# A Minibinder for a Bacterial Thioesterase Family Protein

Let's begin with a phenylalanine. It sits on a helix of our target, a bacterial thioesterase family protein, in a hydrophobic patch bordered by charged side chains. Against that patch lies a 68-residue minibinder.

Here is the target: MNAANALPRRSAEEQLRLEKVLRDMFEHRICFNEVLGFRVESFDPAAASLSFAMRPDLVGHYLHGRLHGGVISAALDTVGGFAATVGIGEKFCGDSAIEVAHRFGRVGTVDLRVDYLQPGIGKRFLATGRITRLGGRIASAQMTLENETGVLIATGCGSYVIS

And here is the starting binder: MRREPPTREEMEEAVRRIRELAEGGSPEYERLVEELARMLRRLPLDGFEGAVIEARLELLEEDARRRR

Structure prediction before any mutation:
Amino acid sequence: MNAANALPRRSAEEQLRLEKVLRDMFEHRICFNEVLGFRVESFDPAAASLSFAMRPDLVGHYLHGRLHGGVISAALDTVGGFAATVGIGEKFCGDSAIEVAHRFGRVGTVDLRVDYLQPGIGKRFLATGRITRLGGRIASAQMTLENETGVLIATGCGSYVIS
Amino acid sequence: MRREPPTREEMEEAVRRIRELAEGGSPEYERLVEELARMLRRLPLDGFEGAVIEARLELLEEDARRRR
Repeated sequence: MNAANALPRRSAEEQLRLEKVLRDMFEHRICFNEVLGFRVESFDPAAASLSFAMRPDLVGHYLHGRLHGGVISAALDTVGGFAATVGIGEKFCGDSAIEVAHRFGRVGTVDLRVDYLQPGIGKRFLATGRITRLGGRIASAQMTLENETGVLIATGCGSYVIS
Repeated sequence: MRREPPTREEMEEAVRRIRELAEGGSPEYERLVEELARMLRRLPLDGFEGAVIEARLELLEEDARRRR
């Protein structure tokens, strides 16, 4: 890598500060995310990830032990929004943690399309998202939801206001 | 003041205030940051916008402590 062509990145310490606040936001400060039990698994911009465990409260068909379709949609939507915040941090990789946090503005879903591919069966689920386009006001993301054995339960694509 | 959710304008003003304090260098900076944080946390901050305000406050409070 030719260092003369790279923008200065925030320090590793500042990156950890940003990741800590993003973790707190998406695991705890957004109340619905805490209700669903999300945990942040990856801050990789190519594969930003959240996980959660199966619980009786998440079941859609009480005799079948599978995730409610609304839970599947919520996980895809949330990881899309998470991917957008990770993507902003990467786009402005030289900004301090607080400067990146100032750029989040108001993140809200514009649209979401979900393809339900397999029953939501499993003990634990991994939602993964990546930004496919990051504009000034709108981010586009693609997302997947898998169970702990790698079965692809659903895919999604969505658009998010990011300003 | 009522216990209503903050307006967008109130939240944006809180963010601006936090940024201004982060740029300050006064000996009382840490105390002022903590007072502002306490005041803002009494607002019923919900959803993503509330989470962003809390994240910014946490970073500002941490910066103040590191500067002593």

Every structure and binding effect you meet here is computed, not measured in a laboratory.

Our phenylalanine is the target's F104, and the binder's third helix runs across it and the neighboring M25 and V21. At each step, a script mutates the best binder so far, which we call the working design, and we compare the variant with it.

## R8→I and D63→S

We open with a pair, R8→I and D63→S. The binder's R8, in helix 1, only grazes the target's R106 and S163, while D63, in helix 3, forms a salt bridge with the target's R17.

It seems from the prediction that this variant binds less strongly than the working design. It has no reliable pose, so we can't read its contacts. Losing the salt bridge is a plausible cause, but we can't separate the two mutations. We keep neither.

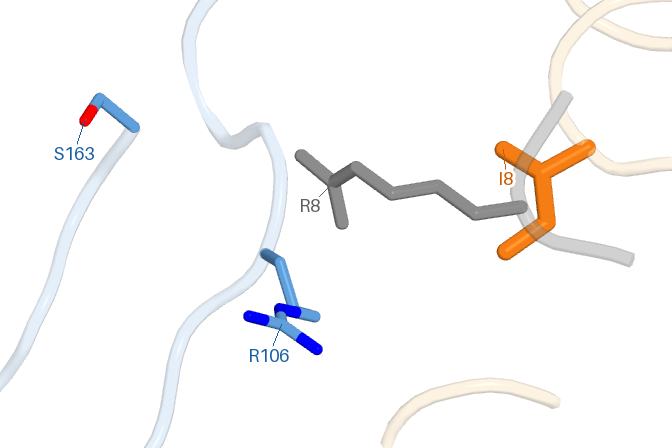
R8→I near the target's R106 and S163, with the variant laid onto the earlier pose; the old side chain is gray, the new one orange and target residues blue. The close-ups each come from a single predicted structure, whose polar contacts are dashed; only those that persist from model to model count as bonds in the text.

## V52→I

The binder's V52, in helix 3, rests against the target's F104. V52→I adds a single carbon.

As a result, predicted affinity falls, and the model can't place the binder with confidence. Perhaps there is no spare room beside that ring. Valine stays.

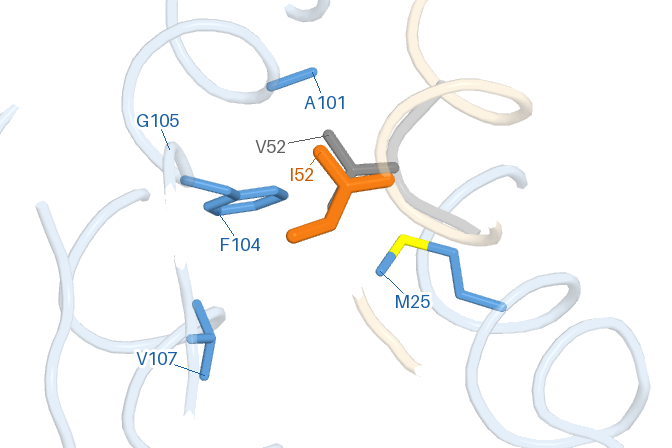
V52→I with the target's M25, A101, F104, G105 and V107.

## E49→L and E54→K

Now we make two changes in helix 3, E49→L and E54→K. E49 just brushes the target's R106, whereas E54 lies against the target's R29 and forms a salt bridge with it.

The computed outcome for binding is a decline, with no dependable pose. A lysine facing R29 would turn attraction into repulsion, though E49→L may contribute too. Both are dropped.

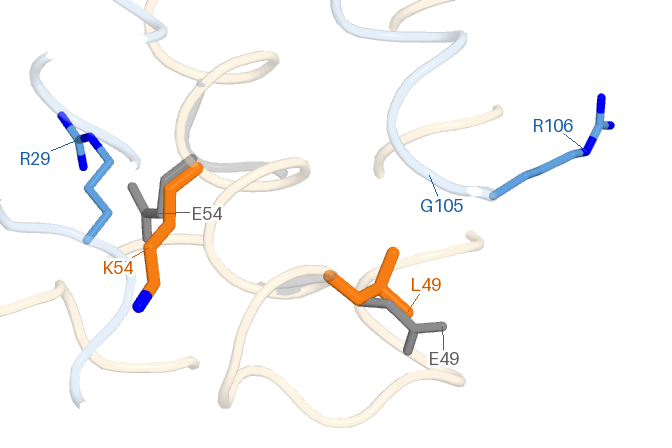
E49→L and E54→K with the target's R29, G105 and R106.

## R56→I

The binder's R56, in helix 3, packs against the target's A101 and H102. It also hydrogen bonds to both backbones and to the histidine side chain.

Introducing R56→I leaves predicted affinity about where it was. Isoleucine keeps the packing without the hydrogen bonds, while the binder's A55 and E62 stop packing against the target's V21 and R17, respectively. So those hydrogen bonds appear dispensable, but with no gain, arginine remains.

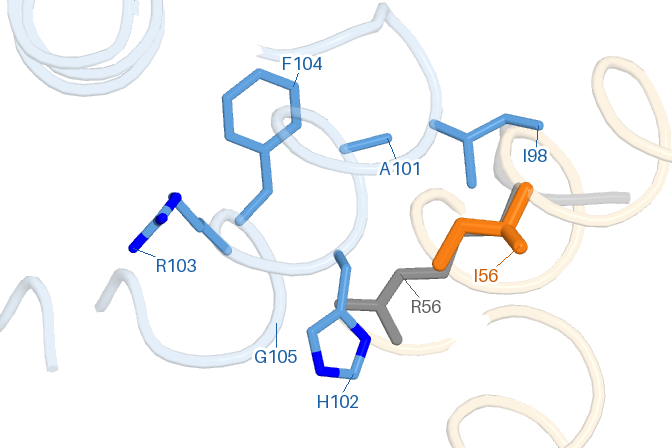
R56→I with the target's I98 and A101 through G105.

## G25→S

G25→S takes us to a binder loop, where the glycine makes no lasting contact with the target.

The predicted effect is that binding gets stronger. Serine makes no lasting contact either, but the binder's L32, in helix 2, now packs against the target's I98 and H102. Serine is less flexible than glycine, so it may steady the loop and help position that helix. We carry G25→S forward.

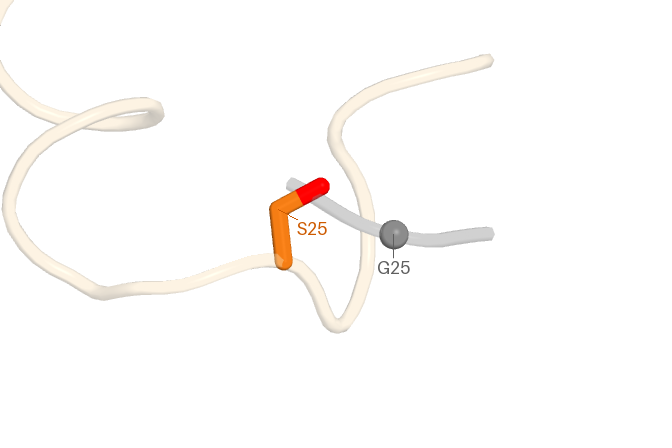
G25→S, with no target residue close enough to draw.

## G24→E

Next door in the same loop is G24→E. This glycine also has no regular partner on the target.

With G24→E, the modelled binder holds the target less firmly. The glutamate finds no partner. The binder's A51 gains contact with the target's I30, but L32 loses I98 and H102. Possibly the loop needs a backbone shape here that glycine adopts more easily. We keep G24.

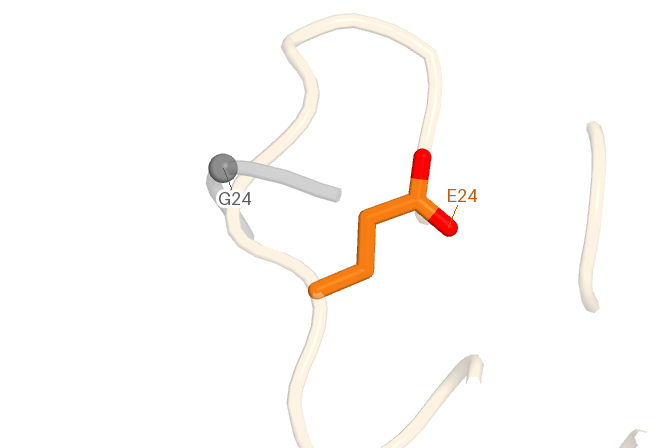
G24→E, with the old binder laid onto the new pose and no target residue close enough to draw.

## F48→Y

The binder's F48, in helix 3, nestles among the target's M25, F26, T85, F104 and V107. F48→Y adds a hydroxyl to its ring.

The variant is predicted to bind far less strongly than the working design, and no trustworthy pose emerges. This largely nonpolar pocket probably offers the hydroxyl neither room nor a hydrogen bond partner. We set it aside.

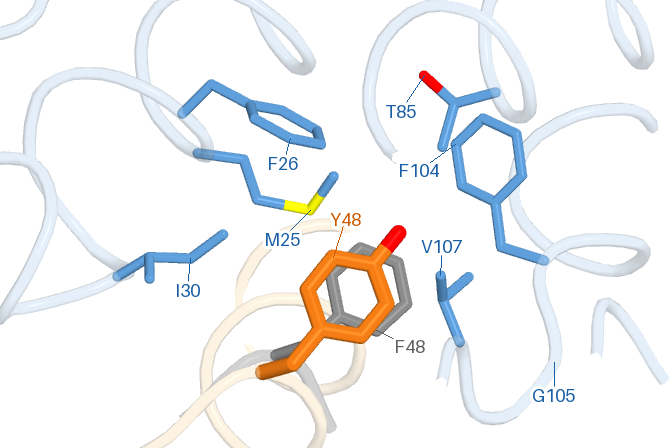
F48→Y with the target's M25, F26, I30, T85, F104, G105 and V107.

## R66→E

Near the end of helix 3, the binder's R66 sits close to a like charge, the target's R17. R66→E reverses its sign.

As a result, computed affinity is lost, and the pose becomes uncertain. The nearby R17 doesn't explain that. But in the starting complex R66 also pairs with the target's E13, which a glutamate could repel. R66 stays.

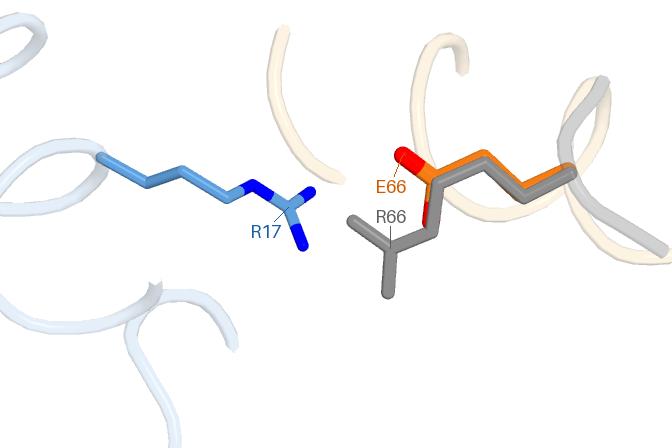
R66→E with the target's R17.

## F48→L

We return to the binder's F48, surrounded by the target's M25, F26, T85, F104 and V107, and make a different change, F48→L.

The predicted outcome is a steep decline, again without a reliable pose. Leucine is hydrophobic, but smaller and not flat. Taken with tyrosine, this suggests that the pocket needs both the shape and the nonpolar character of phenylalanine, which we retain.

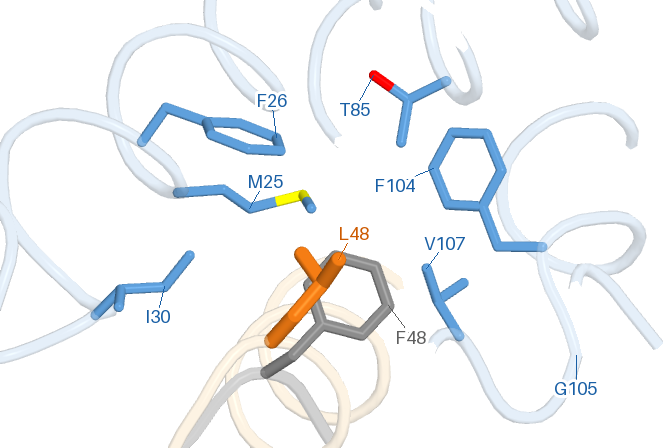
F48→L with the target's M25, F26, I30, T85, F104, G105 and V107.

## R56→M

In the current working design, the binder's R56 lies against the target's I98, A101 and H102, hydrogen bonding to the backbone of the latter two.

Introducing R56→M raises predicted affinity. Methionine keeps that packing and gives up the hydrogen bonds. The binder's V52 gains the target's G105, while L32 loses H102. A long, flexible side chain may follow this surface better than branched isoleucine, without arginine's cost of burying a charge. M56 joins the working design.

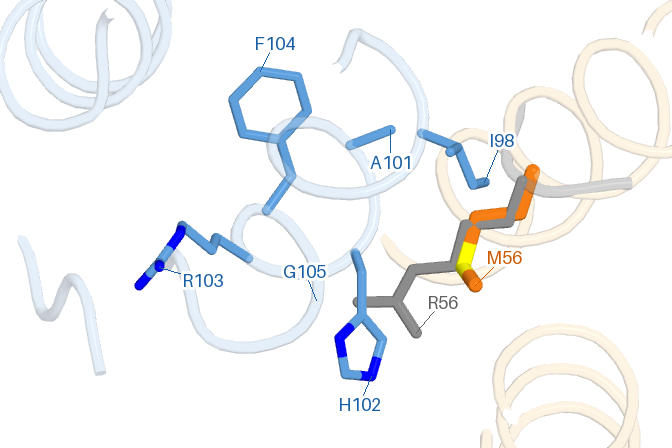
R56→M with the target's I98 and A101 through G105.

## A55→M

The binder's A55, in the middle of helix 3, touches the target's M25. A55→M puts a much longer side chain there.

The expected effect is that binding gets far weaker. Yet methionine reaches the target's V21, M25, A101 and F104, and the binder's E28 no longer sits near a like charge, the target's E99. Touching more need not mean fitting better: the bulk probably keeps the helix from seating properly. Alanine stays.

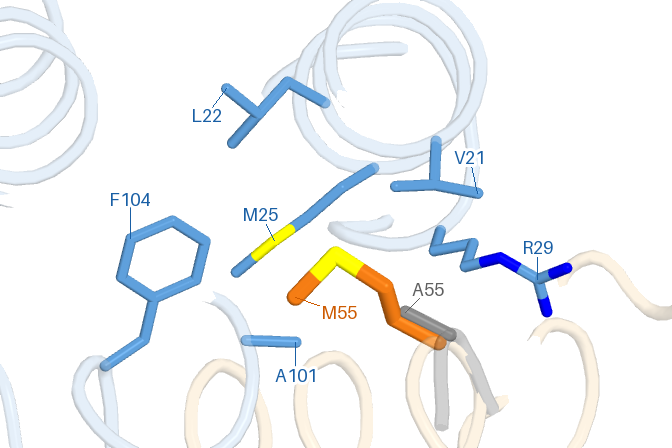
A55→M with the target's V21, L22, M25, R29, A101 and F104.

## A55→K

A55→K replaces that same alanine, resting on the target's M25, with a long, charged side chain.

With this mutation, the modelled binder holds the target far less firmly. It shifts to a different pose, with lysine against the target's V21 and D24. As with methionine, size is the likely trouble, and charge may add to it. We discard the variant.

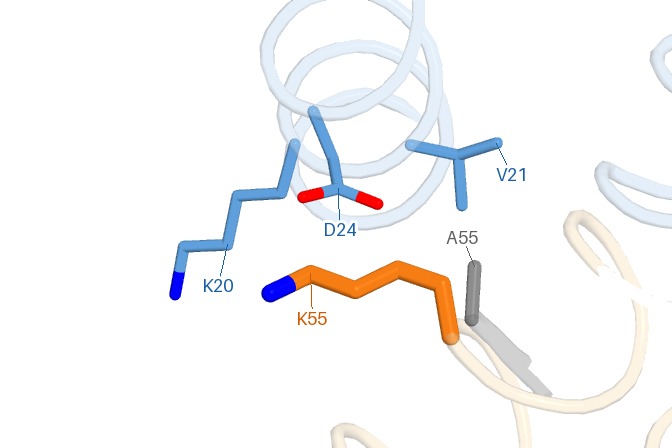
A55→K with the target's K20, V21 and D24, the old binder laid onto the new pose.

## E35→D and L43→N

Here we pair E35→D with L43→N. The binder's E35, in helix 2, leans on the target's H102, while L43, in a loop, has no consistent target contact.

It seems from the model that this variant binds more strongly than the working design. D35 keeps the packing and adds a hydrogen bond to H102, while N43 stays clear of the target. The binder's L32 regains H102, and A55 regains V21. The shorter acid may suit the histidine better, but we can't credit either mutation alone. Both go forward.

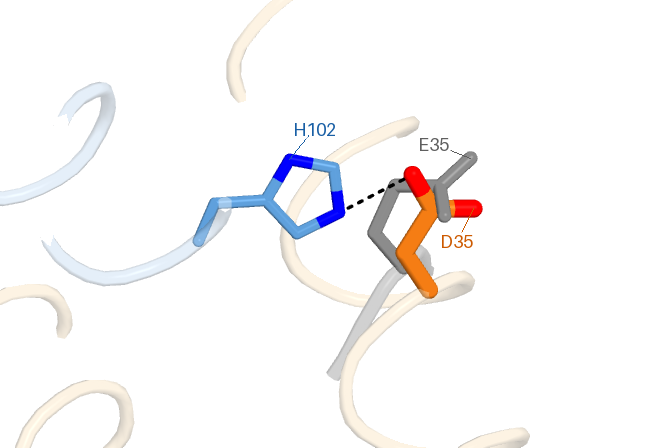
E35→D with the target's H102.

## E58→D

The binder's E58, in helix 3, forms salt bridges with the target's K20 and R29, close to the like-charged D24. E58→D shortens it by one carbon.

As a result, predicted affinity drops. Aspartate keeps R29 but loses K20, presumably for lack of reach. The binder's R2 picks up the target's V35, but A55 loses V21 and R66 loses its salt bridge with E13. We keep glutamate.

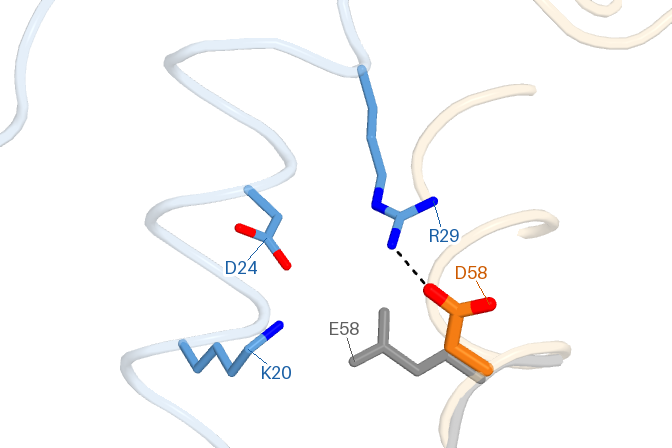
E58→D with the target's K20, D24 and R29.

## E28→R

We make a charge reversal in helix 2, E28→R. The binder's E28 has no persistent contact with the target.

The computed outcome for binding is a decline. Arginine does form salt bridges with the target's D95 and E99, and packs against E99. Elsewhere, though, the binder's R3 loses its packing against the target's R29 and its hydrogen bonds to the H28 and R29 backbone. That trade appears unfavorable, so E28 stays.

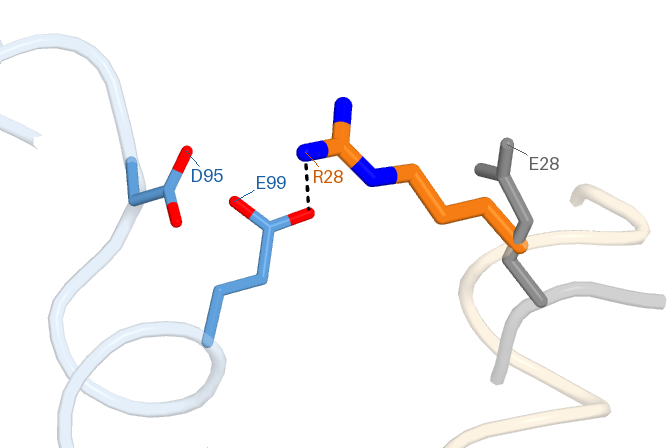
E28→R with the target's D95 and E99.

## A55→M in a new setting

A55→M comes up again, now alongside D35 and N43, with the binder's alanine touching both V21 and M25 on the target.

Introducing it lowers predicted affinity sharply. Methionine again contacts V21, M25, A101 and F104, and the binder's R3 loses its hydrogen bonds to the target's H28 and R29 backbone. Crowding remains the likely explanation, and we keep alanine.

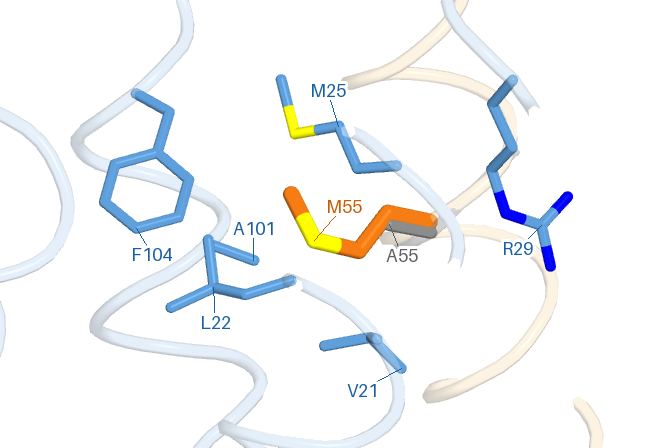
A55→M with the target's V21, L22, M25, R29, A101 and F104.

## The resulting design

Our best design combines G25→S, E35→D, L43→N and R56→M. It is predicted to bind far better than the starting binder, with a confidently modelled interface.

Here is its sequence: MRREPPTREEMEEAVRRIRELAEGSSPEYERLVEDLARMLRRNPLDGFEGAVIEAMLELLEEDARRRR

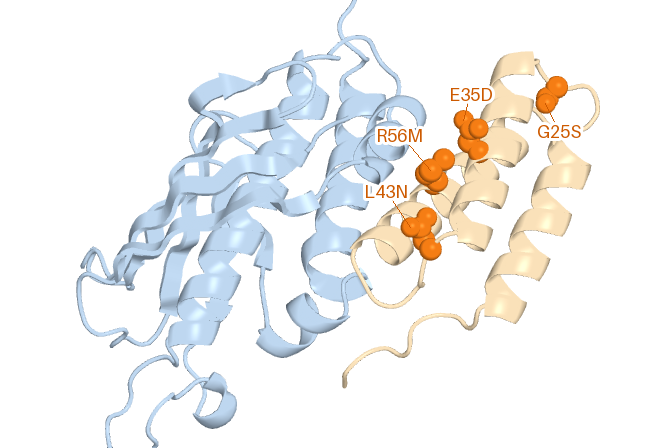
The whole final complex, with the target pale blue, the binder pale orange and side chains that differ from the start as orange spheres.

## What this target wants

At the center, the predictions favor an exact hydrophobic fit. The binder's F48 fills the pocket formed by the target's M25, F26, I30, F104 and V107, and both tyrosine and leucine fare much worse. Keep V52 and A55 small. Position 56 does best with methionine across the target's I98, A101 and H102, with the binder's L32, L59 and L60 also packing against I98.

Around the edge, the predictions favor acids facing the target's basic residues: E54 at R29, the full length of E58 at K20 and R29, and E62 and D63 at R17. The binder's R66 pairs with the target's E13. D35 hydrogen bonds to the target's H102, though its benefit is seen only together with N43.

Finally, the models favor serine at binder position 25 and glycine at 24, although neither holds steady contact with the target. Avoid bulk at 55, be wary of reversing charges at the edge, and avoid new contacts that cost existing ones, such as R3's hold on the target's backbone.